The starting design was a 64-residue helical minibinder directed at a relaxase/mobilization nuclease domain-containing protein from Bacillaceae.

Target sequence: MSIVKIQKVKDLKAVINYSTQDHKTNEELVTSYECAIETIDRDFKSVLVDYNEKYDSNKNLSARMIIQSFDSDDNLTPEQVHQYGVEFADNYLKGNHQYAVITHTETDNLHNHIIFNDIDFNSLKVFDSKRVNTLDRLREENDKISEKYGLSVIE

Starting binder: SLEREIYRLQRIRFRGLRKRKSKETERAFVDLLVKINEEPDIEIKRAKVKRLKEMIEELYEALR

All structures and changes in binding described here were predicted by computation, and none was observed in an experiment.

The binder's first helix lay along a target helix and its neighboring loop. At one end, binder Glu3 and Arg4 formed salt bridges with target Arg42 and Glu53, while binder Tyr7 rested across target Arg42, Lys45, Ser46 and Val49. In the middle, binder Gln10 and Arg13 engaged target Asp43, and binder Arg11 paired with target Asp50. Farther along, binder Phe14 and Arg18 reached the loop at target Glu34. From the binder's second helix, Arg27 and Val30 met target Glu38, and Asn37 met target Arg42.

Each candidate carried one or more binder mutations and was compared with the reference, the best design up to that point.

## Candidate 1: position 14

Mutating Phe14 to Leu increased predicted affinity. Leucine lay against the same target residues as the ring had, Glu34, Cys35 and Asp43, and binder Tyr7 gained a hydrogen bond to target Arg42. The smaller hydrophobic side chain may have let the helix settle a little differently. This candidate became the reference.

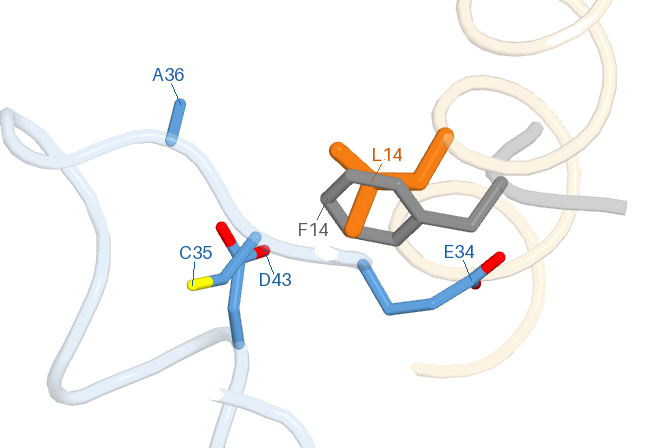
Phe14 to Leu, with the old side chain in gray, the new one in orange, and target Glu34, Cys35, Ala36 and Asp43 in blue. These views use one predicted model apiece and draw its polar contacts as dashes; the text counts only contacts that most of the models share.

## Candidate 2: positions 7, 11 and 27

With Tyr7 to His, Arg11 to Gln and Arg27 to Glu, the binder was far less likely to bind, by the model, and could not be placed reliably. Histidine offered less surface to the target helix than tyrosine, glutamine lacked the charge to pair with target Asp50, and Glu27 put an acid where arginine had paired with target Glu38. Any of these could have contributed.

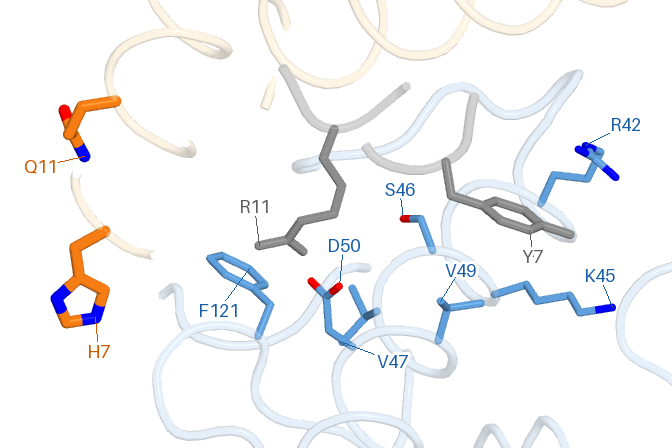
Tyr7 to His and Arg11 to Gln, overlaid on the reference pose near target Arg42, Ser46, Val49 and Asp50.

## Candidate 3: position 37

Asn37 to Asp left predicted affinity essentially unchanged. The amide's hydrogen bond to target Arg42 became a salt bridge, but binder Tyr7 lost its own hydrogen bond to that arginine. Gain and loss may have cancelled, and the reference kept Asn37.

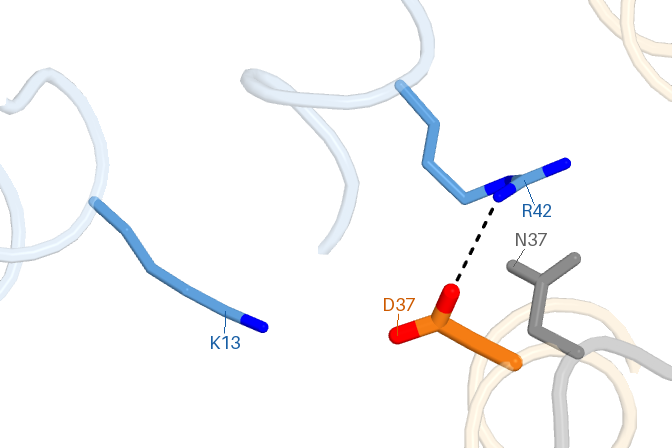
Asn37 to Asp, shown with target Lys13 and Arg42.

## Candidate 4: position 10

The modelled interface deteriorated sharply when Gln10 was changed to Arg, leaving no dependable binding position. Glutamine had leaned against target Arg42 and hydrogen-bonded to target Asp43. Arginine can pair with aspartate, but binder Arg13 already did so, and another positive charge may have been hard to accommodate in these surroundings.

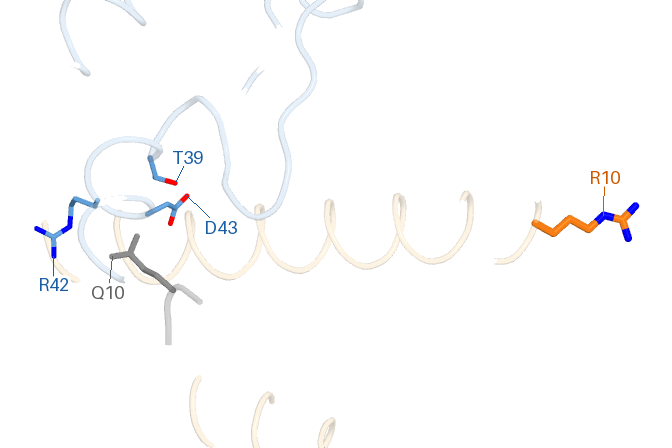
Gln10 to Arg, overlaid on the reference pose beside target Thr39, Arg42 and Asp43.

## Candidate 5: position 13

Changing Arg13 to Asn greatly decreased predicted affinity, and the binder's placement became uncertain. In the reference, this first-helix arginine hydrogen-bonded to target Thr39 and formed a salt bridge with target Asp43. Short, neutral asparagine probably left that acid without a positive partner.

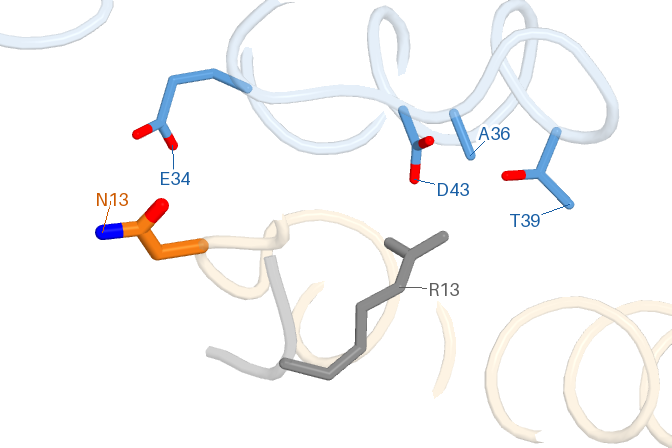
Arg13 to Asn, superimposed on the reference pose with target Glu34, Ala36, Thr39 and Asp43.

## Candidate 6: positions 4, 11 and 23

Arg4 to Gln, Arg11 to Lys and Lys23 to Phe together made binding much less likely in the model, which found no convincing arrangement. Gln4 gave up the charge that had paired with target Glu53. Lys11 kept its charge but lacked arginine's broad, flat tip for engaging target Asp50. Lys23 had made no lasting target contact. The individual effects could not be separated.

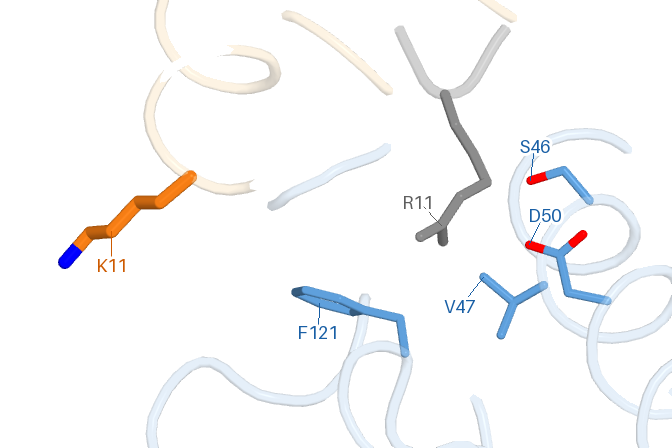
Arg11 to Lys, overlaid on the reference pose near target Ser46, Val47, Asp50 and Phe121.

## Candidate 7: positions 10, 18 and 27

Predicted affinity fell steeply with Gln10 to Glu, Arg18 to Thr and Arg27 to Lys, and no reliable complex emerged. Glu10 would have set a negative charge beside target Asp43, and Thr18 could not reproduce the salt bridge to target Glu34. Lys27 preserved the charge facing target Glu38 and was chemically the mildest mutation, though it was not tested alone.

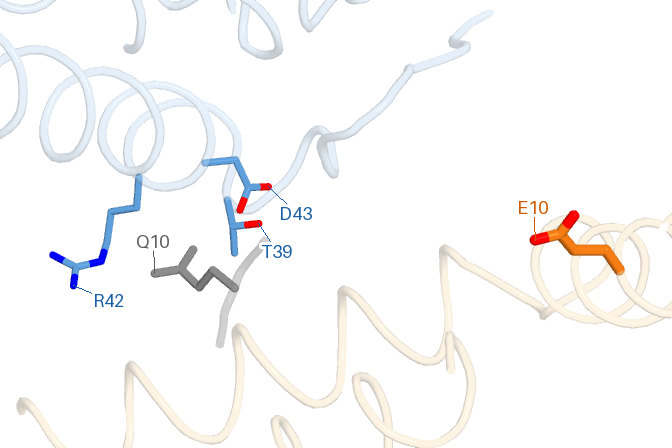
Gln10 to Glu, superimposed on the reference pose beside target Thr39, Arg42 and Asp43.

## Candidate 8: positions 11, 15 and 26

The combination of Arg11 to Gln, Arg15 to Lys and Glu26 to Ser severely degraded the modelled interface and left the pose unresolved. Arg15 had no consistent partner, and Glu26 only grazed target Ala36. Arg11, which lay over target Ser46 and Val47 and paired with Asp50, was the most obvious loss, although the other mutations could not be excluded.

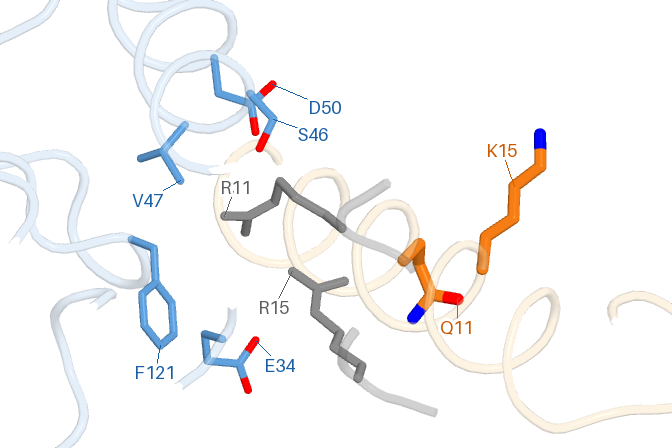
Arg11 to Gln and Arg15 to Lys, overlaid on the reference pose with target Glu34, Ser46, Val47, Asp50 and Phe121.

## Candidate 9: positions 6, 7 and 13

A candidate bearing Ile6 to Tyr, Tyr7 to Trp and Arg13 to Glu was far less likely to bind, by the model, and its position was poorly defined. Tyr6 and Trp7 added bulk near target Arg42, which Ile6 had only brushed, and tryptophan lacked the hydroxyl of Tyr7. Glu13 replaced attraction to target Asp43 with probable repulsion. Crowding, charge or both may have been responsible.

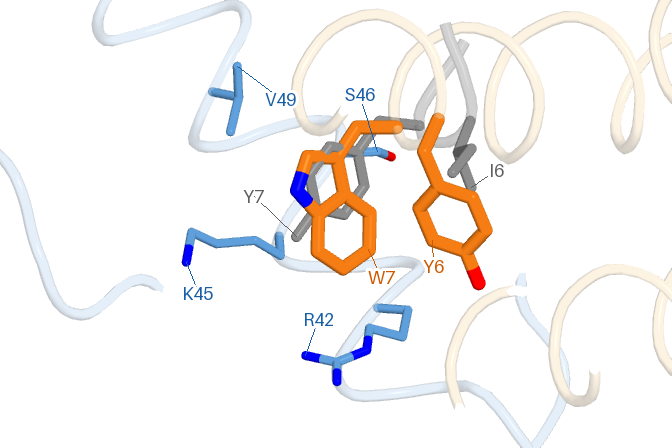
Tyr7 to Trp and Ile6 to Tyr, shown with target Arg42, Lys45, Ser46 and Val49.

## Candidate 10: position 10

Gln10 to Tyr caused a large decrease in predicted affinity, with no trustworthy pose. A rigid aromatic ring was perhaps unable to lie along target Arg42 while also presenting a hydrogen bond donor to target Asp43, as flexible glutamine had done.

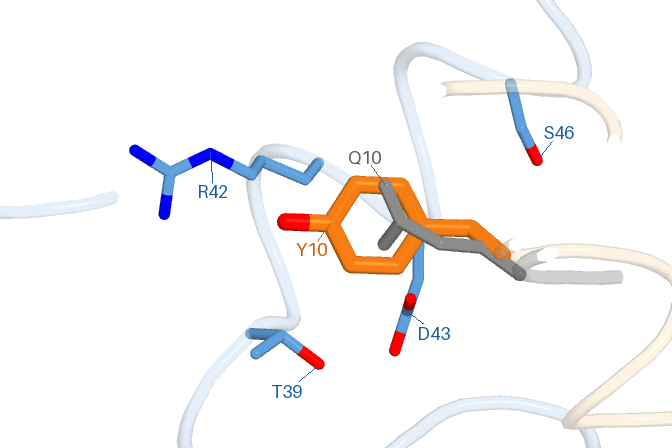
Gln10 to Tyr, shown with target Thr39, Arg42, Asp43 and Ser46.

## Candidate 11: position 11

After Arg11 was mutated to Glu, the modelled interface deteriorated drastically and the binder had no settled position. The reversal removed the salt bridge with target Asp50 and would have brought like charges face to face, a plausible reason for the loss.

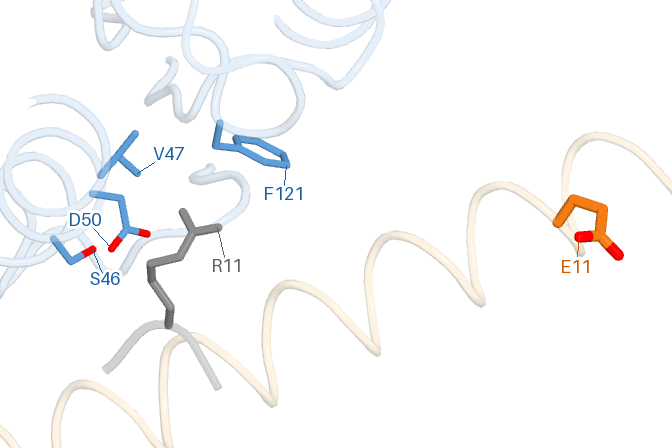
Arg11 to Glu, overlaid on the reference pose near target Ser46, Val47, Asp50 and Phe121.

## Candidate 12: position 14

Leu14 to Val made the binder much less likely to bind, by the model, which could no longer dock it with confidence. Leucine and phenylalanine had both reached target Glu34, Cys35 and Asp43. Valine is shorter and less favorable in a helix, so it may have left this patch uncovered.

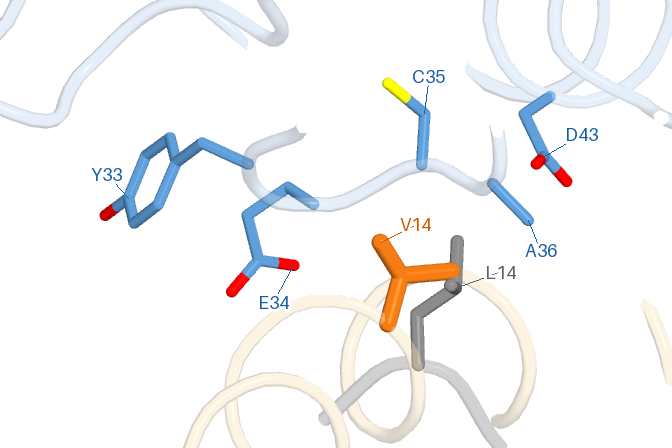
Leu14 to Val, superimposed on the reference pose with target Tyr33, Glu34, Cys35, Ala36 and Asp43.

## Candidate 13: position 11

Predicted affinity dropped sharply for Arg11 to Ile, and the pose was again uncertain. Isoleucine might have offered hydrophobic contact with target Val47, but it could not pair with target Asp50. Since it introduced no repelling charge, the result suggested that losing arginine's reach and charge was damaging in itself.

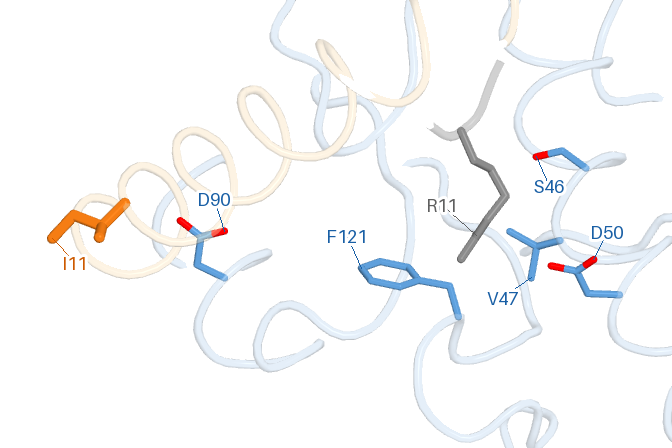
Arg11 to Ile, overlaid on the reference pose with target Ser46, Val47, Asp50, Asp90 and Phe121.

## Candidate 14: positions 10, 13 and 14

Gln10 to Arg, Arg13 to Thr and Leu14 to Phe together greatly increased predicted affinity. Arg10 lay against target Arg42 and took over the salt bridge with target Asp43, while Thr13 made no persistent contact. The restored Phe14 covered target Ala36 as well as Glu34, Cys35 and Asp43. Elsewhere, binder Arg4 gained contact with target Val49 and a salt bridge with Asp50, and binder Arg18 reached target Tyr33. Binder Glu3 lost its salt bridge with target Arg42.

Arg10 alone had been strongly unfavorable in the model, as had replacing Arg13 with asparagine, and Phe14 had earlier trailed leucine. One reading is that target Asp43 was best served by a single arginine, from either position, though the share of each mutation remained unknown. This candidate became the reference, with all three mutations carried forward.

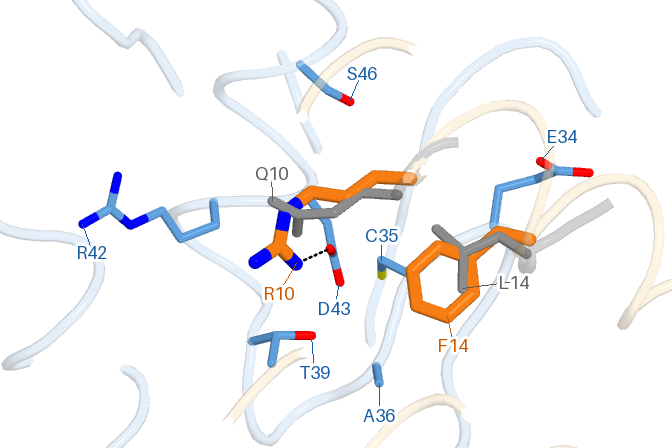
Leu14 to Phe and Gln10 to Arg, shown with target Glu34, Cys35, Ala36, Thr39, Arg42, Asp43 and Ser46.

## Candidate 15: position 33

Leu33 to Gln led to a severe deterioration of the modelled interface. This second-helix leucine had only skimmed target Thr39, and glutamine made similarly faint contact with target Asp43. However, binder Tyr7 and Asn37 both lost their hydrogen bonds to target Arg42. Leucine may have helped hold the binder's helices in position for those interactions.

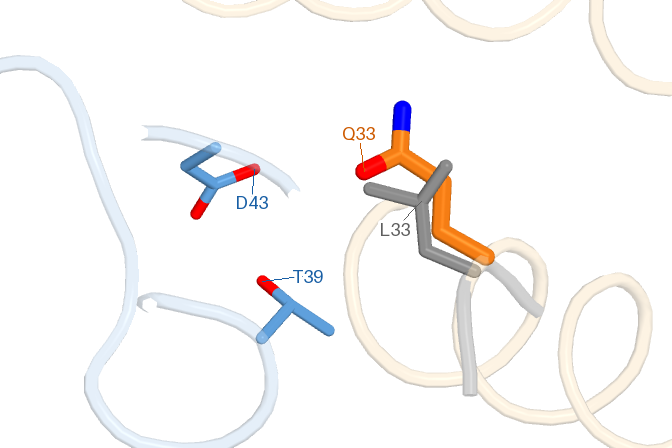
Leu33 to Gln, shown with target Thr39 and Asp43.

## Candidate 16: position 15

By the model, Arg15 to Tyr left the binder far less likely to bind, without a well-defined pose. Arg15 had made only marginal contact with target Glu34, so the contacts did not explain so large an effect. Its positive charge may have helped near this acidic loop.

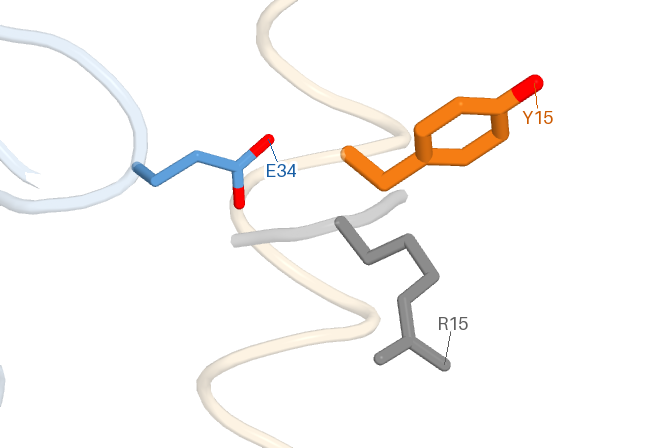
Arg15 to Tyr, shown with target Glu34.

## Candidate 17: positions 7, 30 and 37

Tyr7 to Leu, Val30 to Tyr and Asn37 to Trp decreased predicted affinity greatly, and the binder could not be located reliably. Leu7 removed the ring spanning target Lys45, Ser46 and Val49, along with its hydrogen bond to target Arg42. Large rings also replaced Val30, against target Ala36 and Glu38, and Asn37, against target Arg42. Lost contact and crowding were both possible causes.

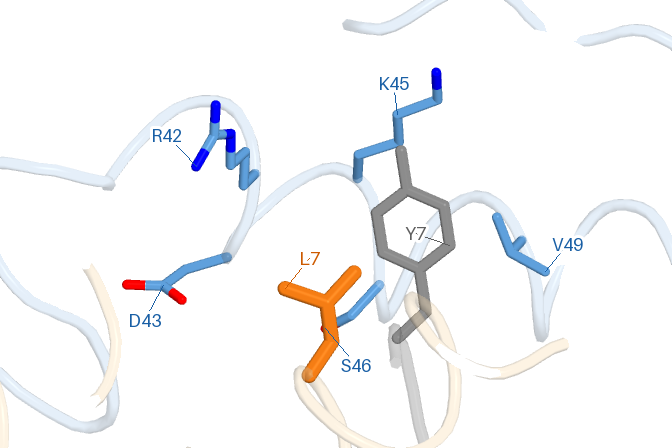
Tyr7 to Leu, shown with target Arg42, Asp43, Lys45, Ser46 and Val49.

## Candidate 18: position 37

Asn37 to Asp, now made in the reference carrying Arg10, Thr13 and Phe14, improved the modelled interface. Aspartate stayed against target Arg42 but neither kept asparagine's hydrogen bond nor formed a salt bridge, while binder Arg4 gained contact with target Glu53. The contacts explained little of the gain. A negative charge near target Arg42 and binder Arg10 may have eased their repulsion, which would fit the mutation's neutral effect when position 10 was glutamine. The mutation was retained.

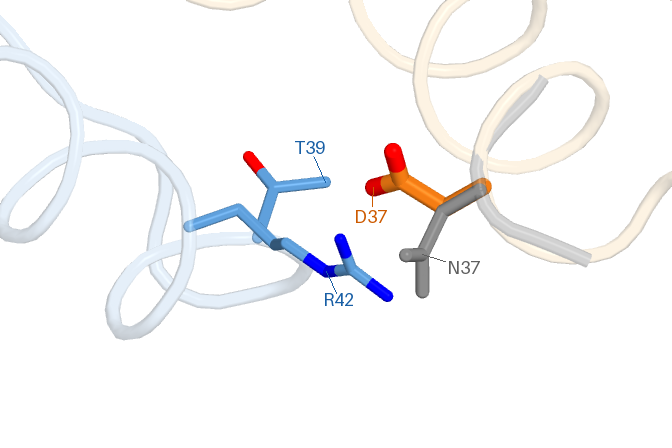
Asn37 to Asp, shown with target Thr39 and Arg42.

## What the predictions favored

Candidate 18 was the best design overall, with a confidently modelled interface and much higher predicted affinity than the start. Its net mutations were Gln10 to Arg, Arg13 to Thr and Asn37 to Asp.

Final binder: SLEREIYRLRRITFRGLRKRKSKETERAFVDLLVKIDEEPDIEIKRAKVKRLKEMIEELYEALR

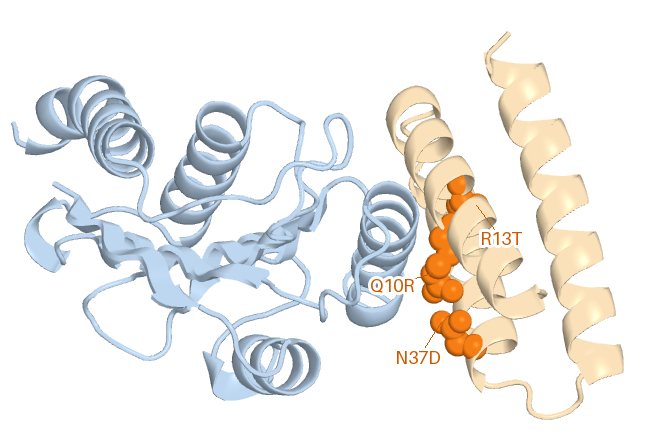
The final complex, with the target in pale blue, the binder in pale orange, and side chains that differ from the start as orange spheres.

The predictions favored a row of binder arginines matched to the target's acids: Arg4 with Glu53, Arg10 with Asp43, Arg11 with Asp50, and Arg18 with Glu34. Arg11, which in the final model also hydrogen-bonded to the backbone of target Phe121, was never replaced without a large predicted loss. Evidence for Arg4 and Arg18 came only from contacts and combined mutations.

Among these charges, the favored designs kept Tyr7 across target Lys45, Ser46 and Val49, and a sizeable hydrophobic residue at position 14 against the Glu34 to Ala36 loop, with phenylalanine in the best combination. On the second helix they kept compact Val30 and hydrophobic Leu33, and preferred Asp37 beside target Arg42 once Arg10, Thr13 and Phe14 were present.

The model disfavored acids facing target Asp43 or Asp50, tyrosine at binder position 10 or 15, valine at 14 and glutamine at 33. It also disfavored designs with arginine at both 10 and 13, or at neither, suggesting that these positions are best designed together to give target Asp43 one positive partner.